# Mutating a minibinder against proline dehydrogenase 1

The target is proline dehydrogenase 1.

Target sequence: MSLFQKSAIALARSPGVGRAMRALAARTSLARRFVGGADVAQAVRTAVRLREAHGIRASLFYLGEYVADADAIEHNTRQAMQACAALGQAGLDVHVSIDPTAIGYMRGDELGRGNARRIAAAAREASAGGRDWVVLDMEDSGLRERTCALHCELLQAGLPAGLTLQARRLGTPADLAWTIGQRTSLRLVKGAFPERALDHAGRARIDQAYLDAAAIMLSPAAREAGFLPVFGTHDDRLAGAIMALARERGWAPEAFEFEMLYGVRPDWQLALRRLGYTVRVYLPFGQDWWPYAARRIGEHPRNAWLLARSLNTEGRYFG

Starting binder: MSENRKKLIELMEKVKDSLTYSNDEEEIAEAIKELAEFMDTLTDEELEEYLDDIFSFFIQVRFPW

Structure prediction before any mutation:
Amino acid sequence: MSLFQKSAIALARSPGVGRAMRALAARTSLARRFVGGADVAQAVRTAVRLREAHGIRASLFYLGEYVADADAIEHNTRQAMQACAALGQAGLDVHVSIDPTAIGYMRGDELGRGNARRIAAAAREASAGGRDWVVLDMEDSGLRERTCALHCELLQAGLPAGLTLQARRLGTPADLAWTIGQRTSLRLVKGAFPERALDHAGRARIDQAYLDAAAIMLSPAAREAGFLPVFGTHDDRLAGAIMALARERGWAPEAFEFEMLYGVRPDWQLALRRLGYTVRVYLPFGQDWWPYAARRIGEHPRNAWLLARSLNTEGRYFG
Amino acid sequence: MSENRKKLIELMEKVKDSLTYSNDEEEIAEAIKELAEFMDTLTDEELEEYLDDIFSFFIQVRFPW
């Protein structure tokens, strides 16, 4: 049984967790603090308000089902495309994030590649002259090579593709070496849900791996290539070190980004804006998956698999 | 803030830290078990009061940055 499955089962069997999840399902207004809305229109209105009030940018992420069903995959793909169009019409960055499994890799690589191409083409068509990127989120190790290959394929086709890499993954420096030489955007996150032989372990090792990767991303070669570094972290100690490094290396505050989850540490997000740095929020939207999972678990504890799938963006865990 | 709310936040942070920094499945599972057992001791009124913190935790586990 994987770590993910063990964790989901322990949470799903807790009566206290079950009571909290049922209370959460009854309080739809609470979800709006951390989710941009139920549909594209609401998510874009949230993104407009963030830009107007604070100069905060967004990346929209559709909360879709992670299944092999062709109709669900098509629905997920169309939501991302519609988000691109609506962002462009609003004069915002045409910036969306996608999970390869949600757009077809659960069913077949050929389908996933084709749908990623459709989304990236929609982003290019919707261009508003901003930072327009379809960012591929990094999932488990079984998808790393295919996700990196997809990123490269889209760039070679002249499409606006970005990539997420996980600093805890031992292989990340190798993936960075090619990427920083390209006119692309890269989101660096710490990562979670360890794969023992593939990851660093311990706070000191992982935080140092993050800073080592950040130093590669903030190299002179990366700046000359037109590479856009994005530091996806809520950790203000790492952010402080990155700001110092960027200043030392002549990176203007607006030439790279800090990215954080919508609703998480909003005071820190605003502090970064007051200091002149570009800030982006990762803005999930769509039907709240959490109330559905909460009801299923509360009715039948054996539905722990629904929670496991809800907690894991990789979508590859069947049983 | 109440003692139970402080404890809840502490245990949720321990789970988040273990998911990010640990490579030991047993350590992670124990952190989750400890959080779940503590939540089992809370009243419905307490869980309702702490719901902002709880939802923020689940969002951060869902999108572990």
């Amino acid at each position: 049984m994987s770590l993910f499955q063990k964790s989901a089962i322990a949470l799903a069997r807790s009566p206290g967790v079950g009571r909290a999840m049922r209370a959460l399902a009854a309080r739809t207004s609470l979800a709006r603090r951390f989710v941009g809305g139920a549909d594209v229109a609401q998510a874009v209105r949230t993104a407009v308000r963030l830009r107007e009030a604070h100069g905060i940018r967004a990346s929209l992420f559709y909360l879709g089902e992670y299944v092999a069903d062709a109709d669900a995959i098509e629905h997920n793909t169309r939501q991302a495309m519609q988000a691109c169009a609506a962002l462009g019409q609003a004069g915002l960055d045409v910036h969306v994030s996608i999970d390869p499994t949600a757009i077809g890799y659960m069913r077949g690589d050929e389908l996933g590649r084709g749908n990623a191409r459709r989304i990236a083409a929609a982003a290019r068509e919707a261009s508003a002259g901003g930072r327009d990127w379809v960012v591929l989120d990094m999932e488990d190790s079984g998808l790393r090579e295919r996700t990196c290959a997809l990123h490269c394929e889209l760039l070679q086709a002249g499409l606006p593709a970005g990539l997420t890499l996980q600093a805890r993954r031992l292989g990340t420096p190798a993936d960075l070496a090619w990427t920083i030489g390209q006119r692309t955007s890269l989101r660096l996150v710490k990562g979670a849900f360890p794969e023992r032989a593939l990851d660093h372990a311990g706070r000191a090792r992982i935080d140092q791996a993050y800073l080592d990767a950040a130093a590669i991303m903030l190299s002179p070669a990366a700046r000359e290539a037109g590479f856009l570094p994005v530091f996806g972290t809520h950790d203000d100690r790492l952010a402080g070190a990155i700001m110092a490094l960027a200043r030392e290396r002549g990176w203007a505050p607006e030439a790279f980004e800090f990215e954080m989850l919508y609703g998480v540490r909003p005071d820190w997000q605003l502090a970064l804006r007051r200091l002149g740095y570009t800030v982006r929020v990762y803005l999930p939207f769509g039907q709240d998956w959490w109330p559905y999972a909460a009801r299923r678990i509360g009715e039948h504890p054996r539905n722990a698999w629904l929670l496991a799938r809800s907690l894991n963006t990789e979508g590859r865990y069947f049983g | 803030m109440s003692e139970n709310r402080k404890k809840l936040i502490e245990l949720m942070e321990k789970v988040k830290d273990s998911l990010t920094y640990s490579n030991d499945e047993e350590e992670i599972a124990e952190a989750i078990k400890e959080l779940a057992e503590f939540m089992d001791t809370l009243t419905d009124e307490e869980l309702e009061e702490y719901l902002d913190d709880i939802f923020s935790f689940f969002i951060q586990v869902r999108f572990p940055w």

All structures and binding effects here are computed rather than measured, and may be mistaken.

## Step 1: Y21W/A36Q

In binder helix 1, Y21 hydrogen-bonds to target K190, R203 and D207. In helix 2, the backbone of A36 bonds to target S14.

The mutant scores far below the starting design, which remains the parent. Q36 reaches target A10, L11 and S14. W21 fills the same site as tyrosine but loses the side-chain hydrogen bonds, so the missing hydroxyl is the likelier cause.

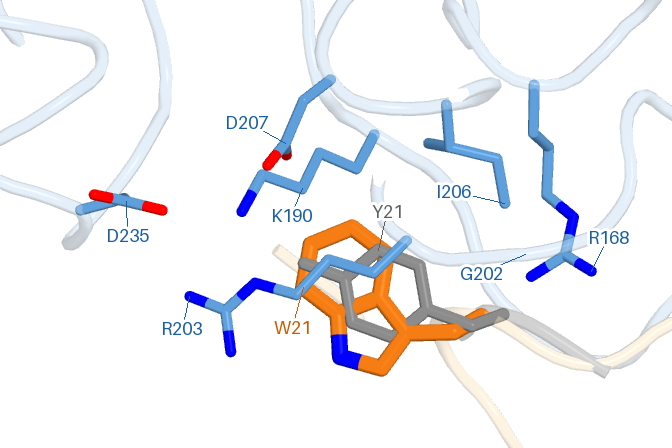
Y21W near target K190, R203 and D207, with the old side chain gray, the new one orange and target residues blue. Only one of the repeated predictions is pictured each time, with dashes for its possible hydrogen bonds; the text follows the consensus of the predictions, so the two can differ.

## Step 2: L42K/Q60Y

The binder's loop residue L42 bonds through its backbone to target R19, and Q60 in helix 3 rests against target V264.

This pair lands far below the parent and is discarded. K42 keeps the backbone bond, while Y60 finds no stable partner. Losing V264 may matter, or lysine may disturb packing between the binder's own helices.

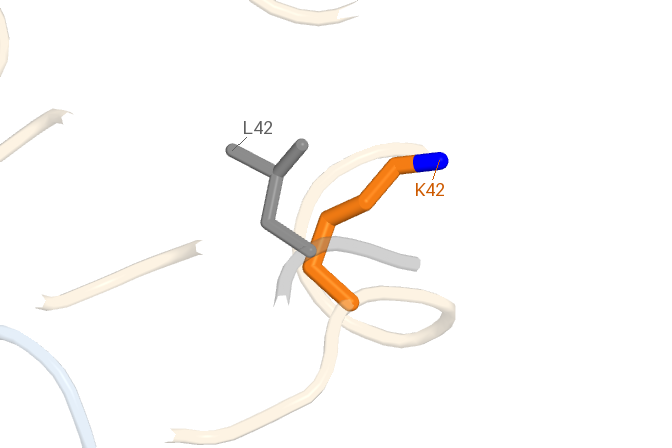
L42K, with no target residue near enough to draw.

## Step 3: I32F/F55M

I32 in helix 2 touches target S7 and L11. F55 in helix 3 lies against target L24, L30, A31, F34 and W290.

The result scores above the parent and replaces it. F32 keeps the same partners, and binder L35 joins it on L11. M55 meets target L24, F34 and A308. A larger ring may cover the target helix better, or flexible methionine may fit its hydrophobic patch more easily; neither mutation is tested alone.

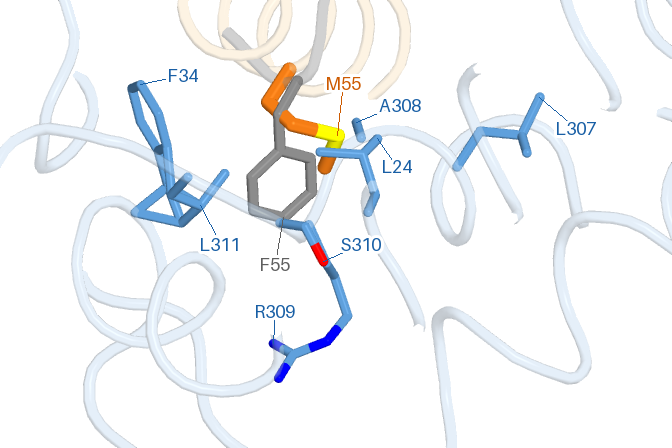
F55M beside target L24, F34 and A308.

## Step 4: E48M/F63L

E48 in helix 3 forms a salt bridge with target R27. F63, in the binder's tail, sits among target F61, L261, Y282 and P284.

The score falls below the parent's, and neither mutation is kept. M48 touches R27 without pairing with its charge, and the new leucine loses F61 and P284. Either the missing salt bridge or the emptier pocket could account for the drop.

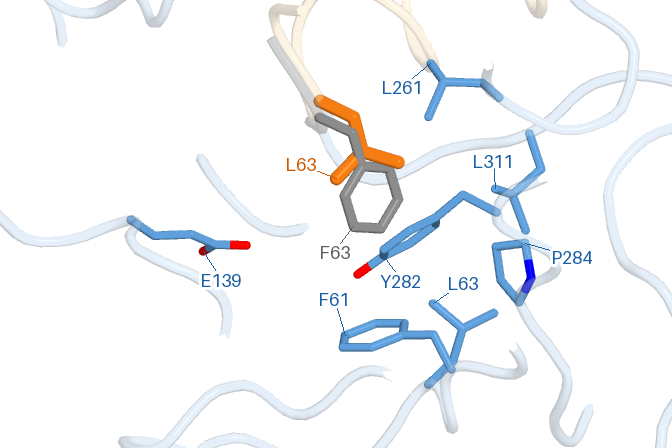
F63L among target F61, L261, Y282 and P284.

## Step 5: D52T/S56M

Both positions lie in helix 3. D52 pairs with target R33 and hydrogen-bonds to target N312, while S56 touches target F34.

The variant scores about level with the parent, which stays. T52 hydrogen-bonds to R33, and M56 spans target F34 and V264. Added packing may offset the lost charge pair, or both changes may matter little.

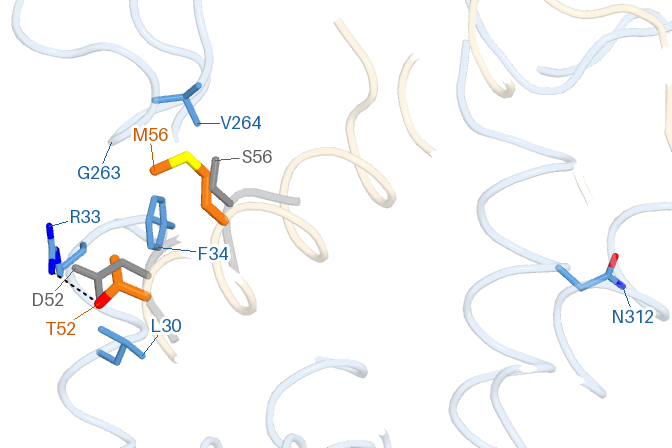
D52T/S56M near target R33, F34, V264 and N312.

## Step 6: E26A/I59K

E26 in helix 2 only grazes target L3, and I59 in helix 3 leans on target F34.

Together the mutations score far below the parent and are dropped. A26 remains peripheral. K59 hydrogen-bonds to the backbones of target F34 and Y262 and lies against F34 and L261. Those bonds probably fail to repay the cost of burying a charge among hydrophobic side chains.

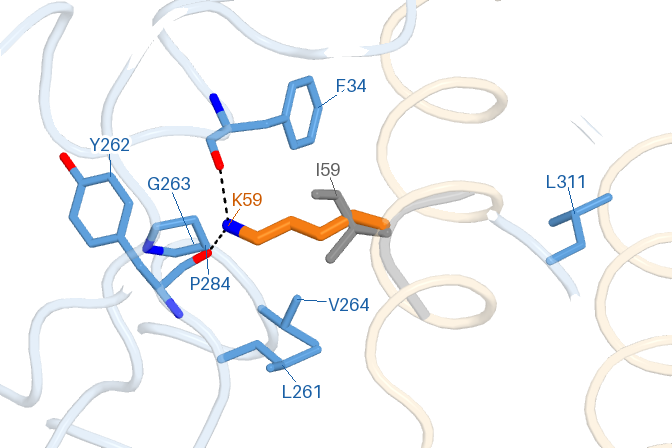
I59K beside target F34, L261 and Y262.

## Step 7: A36K/W65M

In the parent, A36 touches target L11. The binder's last residue, W65, contacts target R187, V189, G232, E259, M260, L261 and Y282.

This design scores above the parent, and both mutations carry forward. K36 stretches along target A10, L11 and S14. M65 gives up R187, V189 and E259 but gains target H234 and backbone hydrogen bonds with target K190 and G191. A slimmer side chain may let the tail settle against that loop, though the lysine's packing could also contribute.

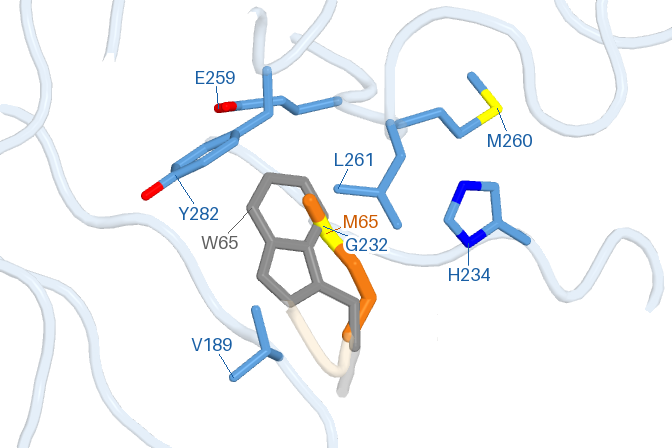
W65M among target G232, H234, M260, L261 and Y282.

## Step 8: K33N/D52V

K33 in helix 2 has no lasting contact with the target, while D52 forms its salt bridge with target R33.

The score is essentially unchanged, and the parent is retained. N33 hydrogen-bonds to target S7, and V52 trades the salt bridge for contact with target L30. As in step 5, that charge pair appears replaceable.

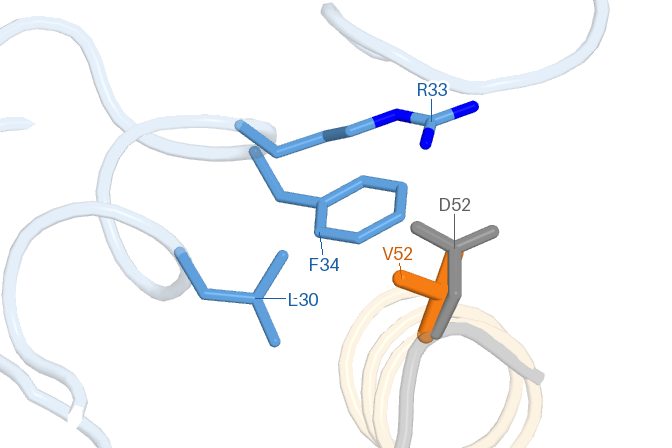
D52V near target L30, R33 and F34.

## Step 9: D17G/I28F

D17 in helix 1 makes a salt bridge with target R203. I28 in helix 2 touches target F4 and P194.

The pair comes in below the parent and is set aside. G17 loses the salt bridge, and F28 keeps F4 but not P194. Binder Y21 also packs less closely with target D207. These losses may explain the result, as may glycine's tendency to loosen a helix.

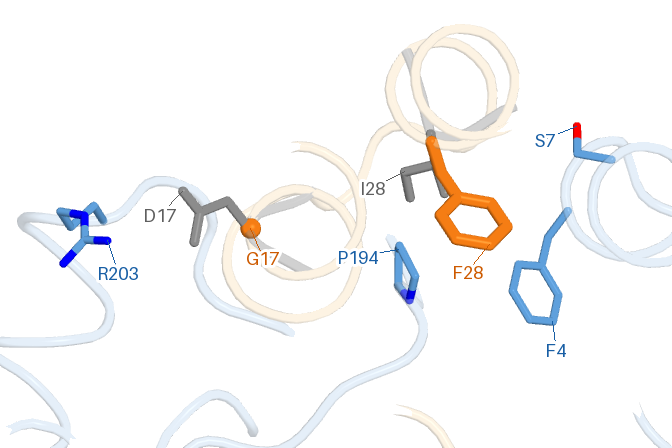
D17G/I28F with target F4, S7, P194 and R203.

## Step 10: D40N/D52V

D40, at the end of helix 2, touches target P15 and hydrogen-bonds to the backbone of target G16, while its own backbone bonds to target R19. D52 pairs with target R33.

Mutant and parent score about the same, so the parent stands. N40 preserves the bonds to G16 and R19, and V52 rests on target L30 and F34. Hydrogen bonding seems to matter more than negative charge at position 40.

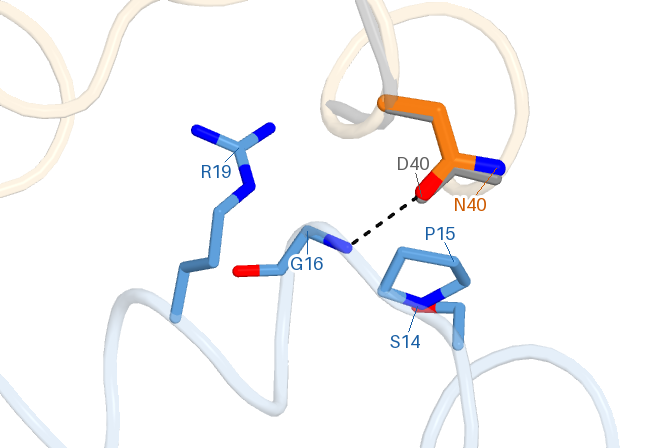
D40N beside target S14, P15, G16 and R19.

## Step 11: D40K/F63L

Binder D40 engages target P15, G16 and R19. Binder F63 occupies the pocket formed by the target's F61, L63, L261, Y282 and P284.

This combination scores far below the parent and is rejected. K40 merely brushes R19, its hydrogen bonds gone, and the new leucine misses target L63. The fall is larger than with F63L in step 4, which suggests a cost from lysine, although the parent differs too.

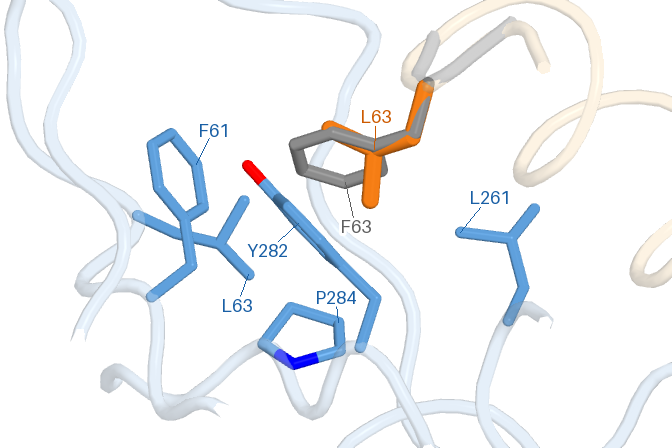
F63L surrounded by target F61, L63, L261, Y282 and P284.

## Step 12: L47A/P64D

L47 in helix 3 lies against target G16 and R19, and P64 in the tail touches target A192.

The mutant ends up far below the parent, which is kept. A47 retains only R19. D64 gains a hydrogen bond to the A192 backbone, but binder M65 loses its backbone bonds with target K190 and G191. Proline may hold the tail in the shape those bonds need; shortening L47 may add to the cost.

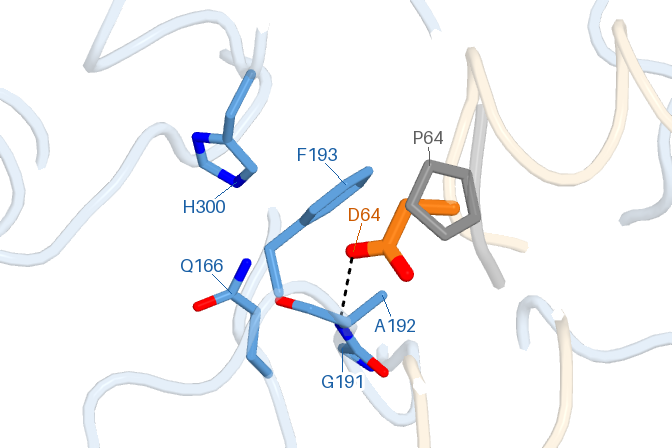
P64D near target G191, A192 and F193.

## Step 13: L47Y/F63L

Binder L47 contacts target G16 and R19, and binder F63 fills its hydrophobic pocket.

The score drops far below the parent's, and the pair is not adopted. Y47 adds target A20, but binder D40 loses its bonds to G16 and R19, and binder M39 leaves target V17. The leucine again misses target L63. Bulky tyrosine plausibly displaces the end of helix 2, compounding a poorer fit in the pocket.

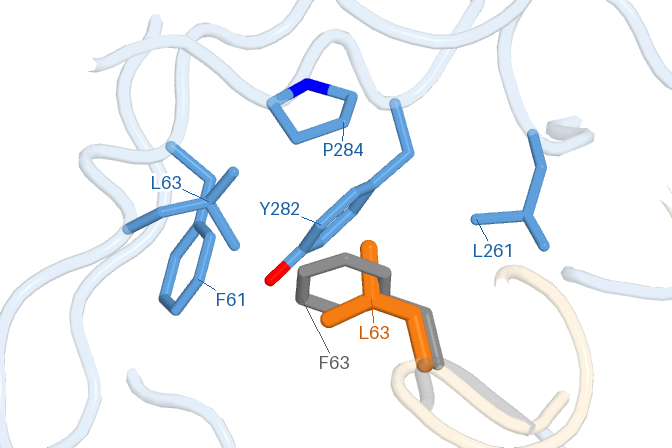
F63L with target F61, L63, L261, Y282 and P284.

## Step 14: L19Y/F63Y

L19 in helix 1 rests on target F193 and bonds through its backbone to target R168 and F193. The pocket around binder F63 includes target Y282 and P284.

This variant scores below the parent and is left behind. Y19 keeps those contacts and adds target A192, while Y63 loses P284. A hydroxyl may be unwelcome in the nonpolar pocket, but the contacts do not clearly explain the decline.

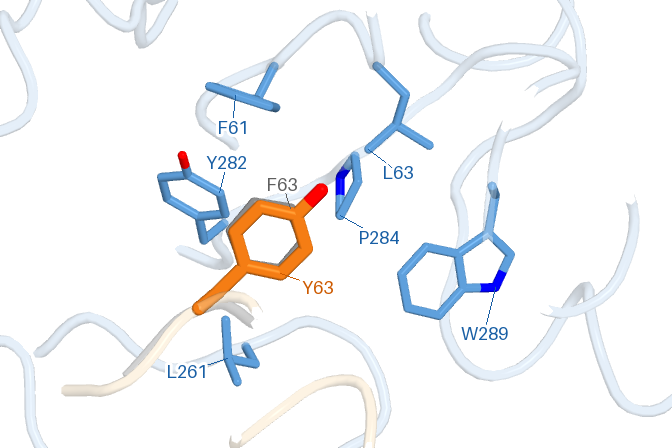
F63Y among target F61, L63, L261, Y282 and P284.

## The resulting design

The best design is I32F/A36K/F55M/W65M, combining steps 3 and 7. It scores far above the start, and its interface is predicted with confidence.

Final binder: MSENRKKLIELMEKVKDSLTYSNDEEEIAEAFKELKEFMDTLTDEELEEYLDDIMSFFIQVRFPM

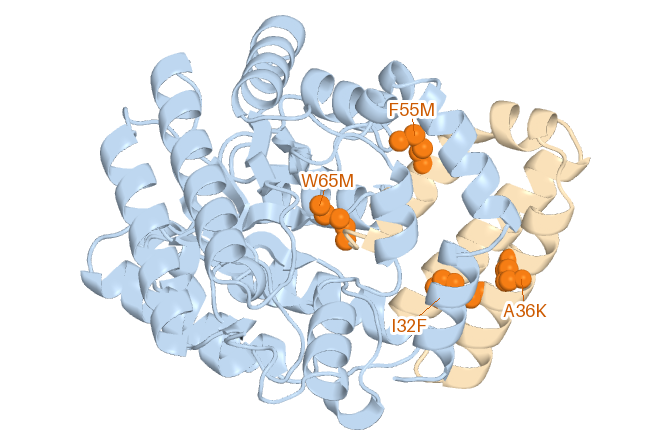
The final complex, with the target pale blue, the binder pale orange and the mutated side chains as orange spheres.

## What the target wants

Mutations come in pairs throughout, so preferences at single positions are inferences. In binder helix 1, the predictions favor tyrosine at 21, hydrogen-bonded to target K190 and D207. Along helices 2 and 3, they favor nonpolar packing: F32 and the long chain of K36 against target L11, and M55 and I59 against target F34. Position 40 suits a short hydrogen-bond acceptor, aspartate or asparagine, while position 52 tolerates threonine or valine.

In the binder's tail, the predictions favor phenylalanine at 63, proline at 64 and methionine at 65, whose backbone pairs with target K190 and G191. Every variant that replaces F63 scores below its parent.

For predicted binding, the changes to avoid are tryptophan at 21, lysine at 40 or 59, aspartate at 64, and a much smaller or larger residue at 47, along with the pairs L42K/Q60Y and D17G/I28F. A new contact seems a poor trade when it buries a charge or disrupts existing backbone hydrogen bonds.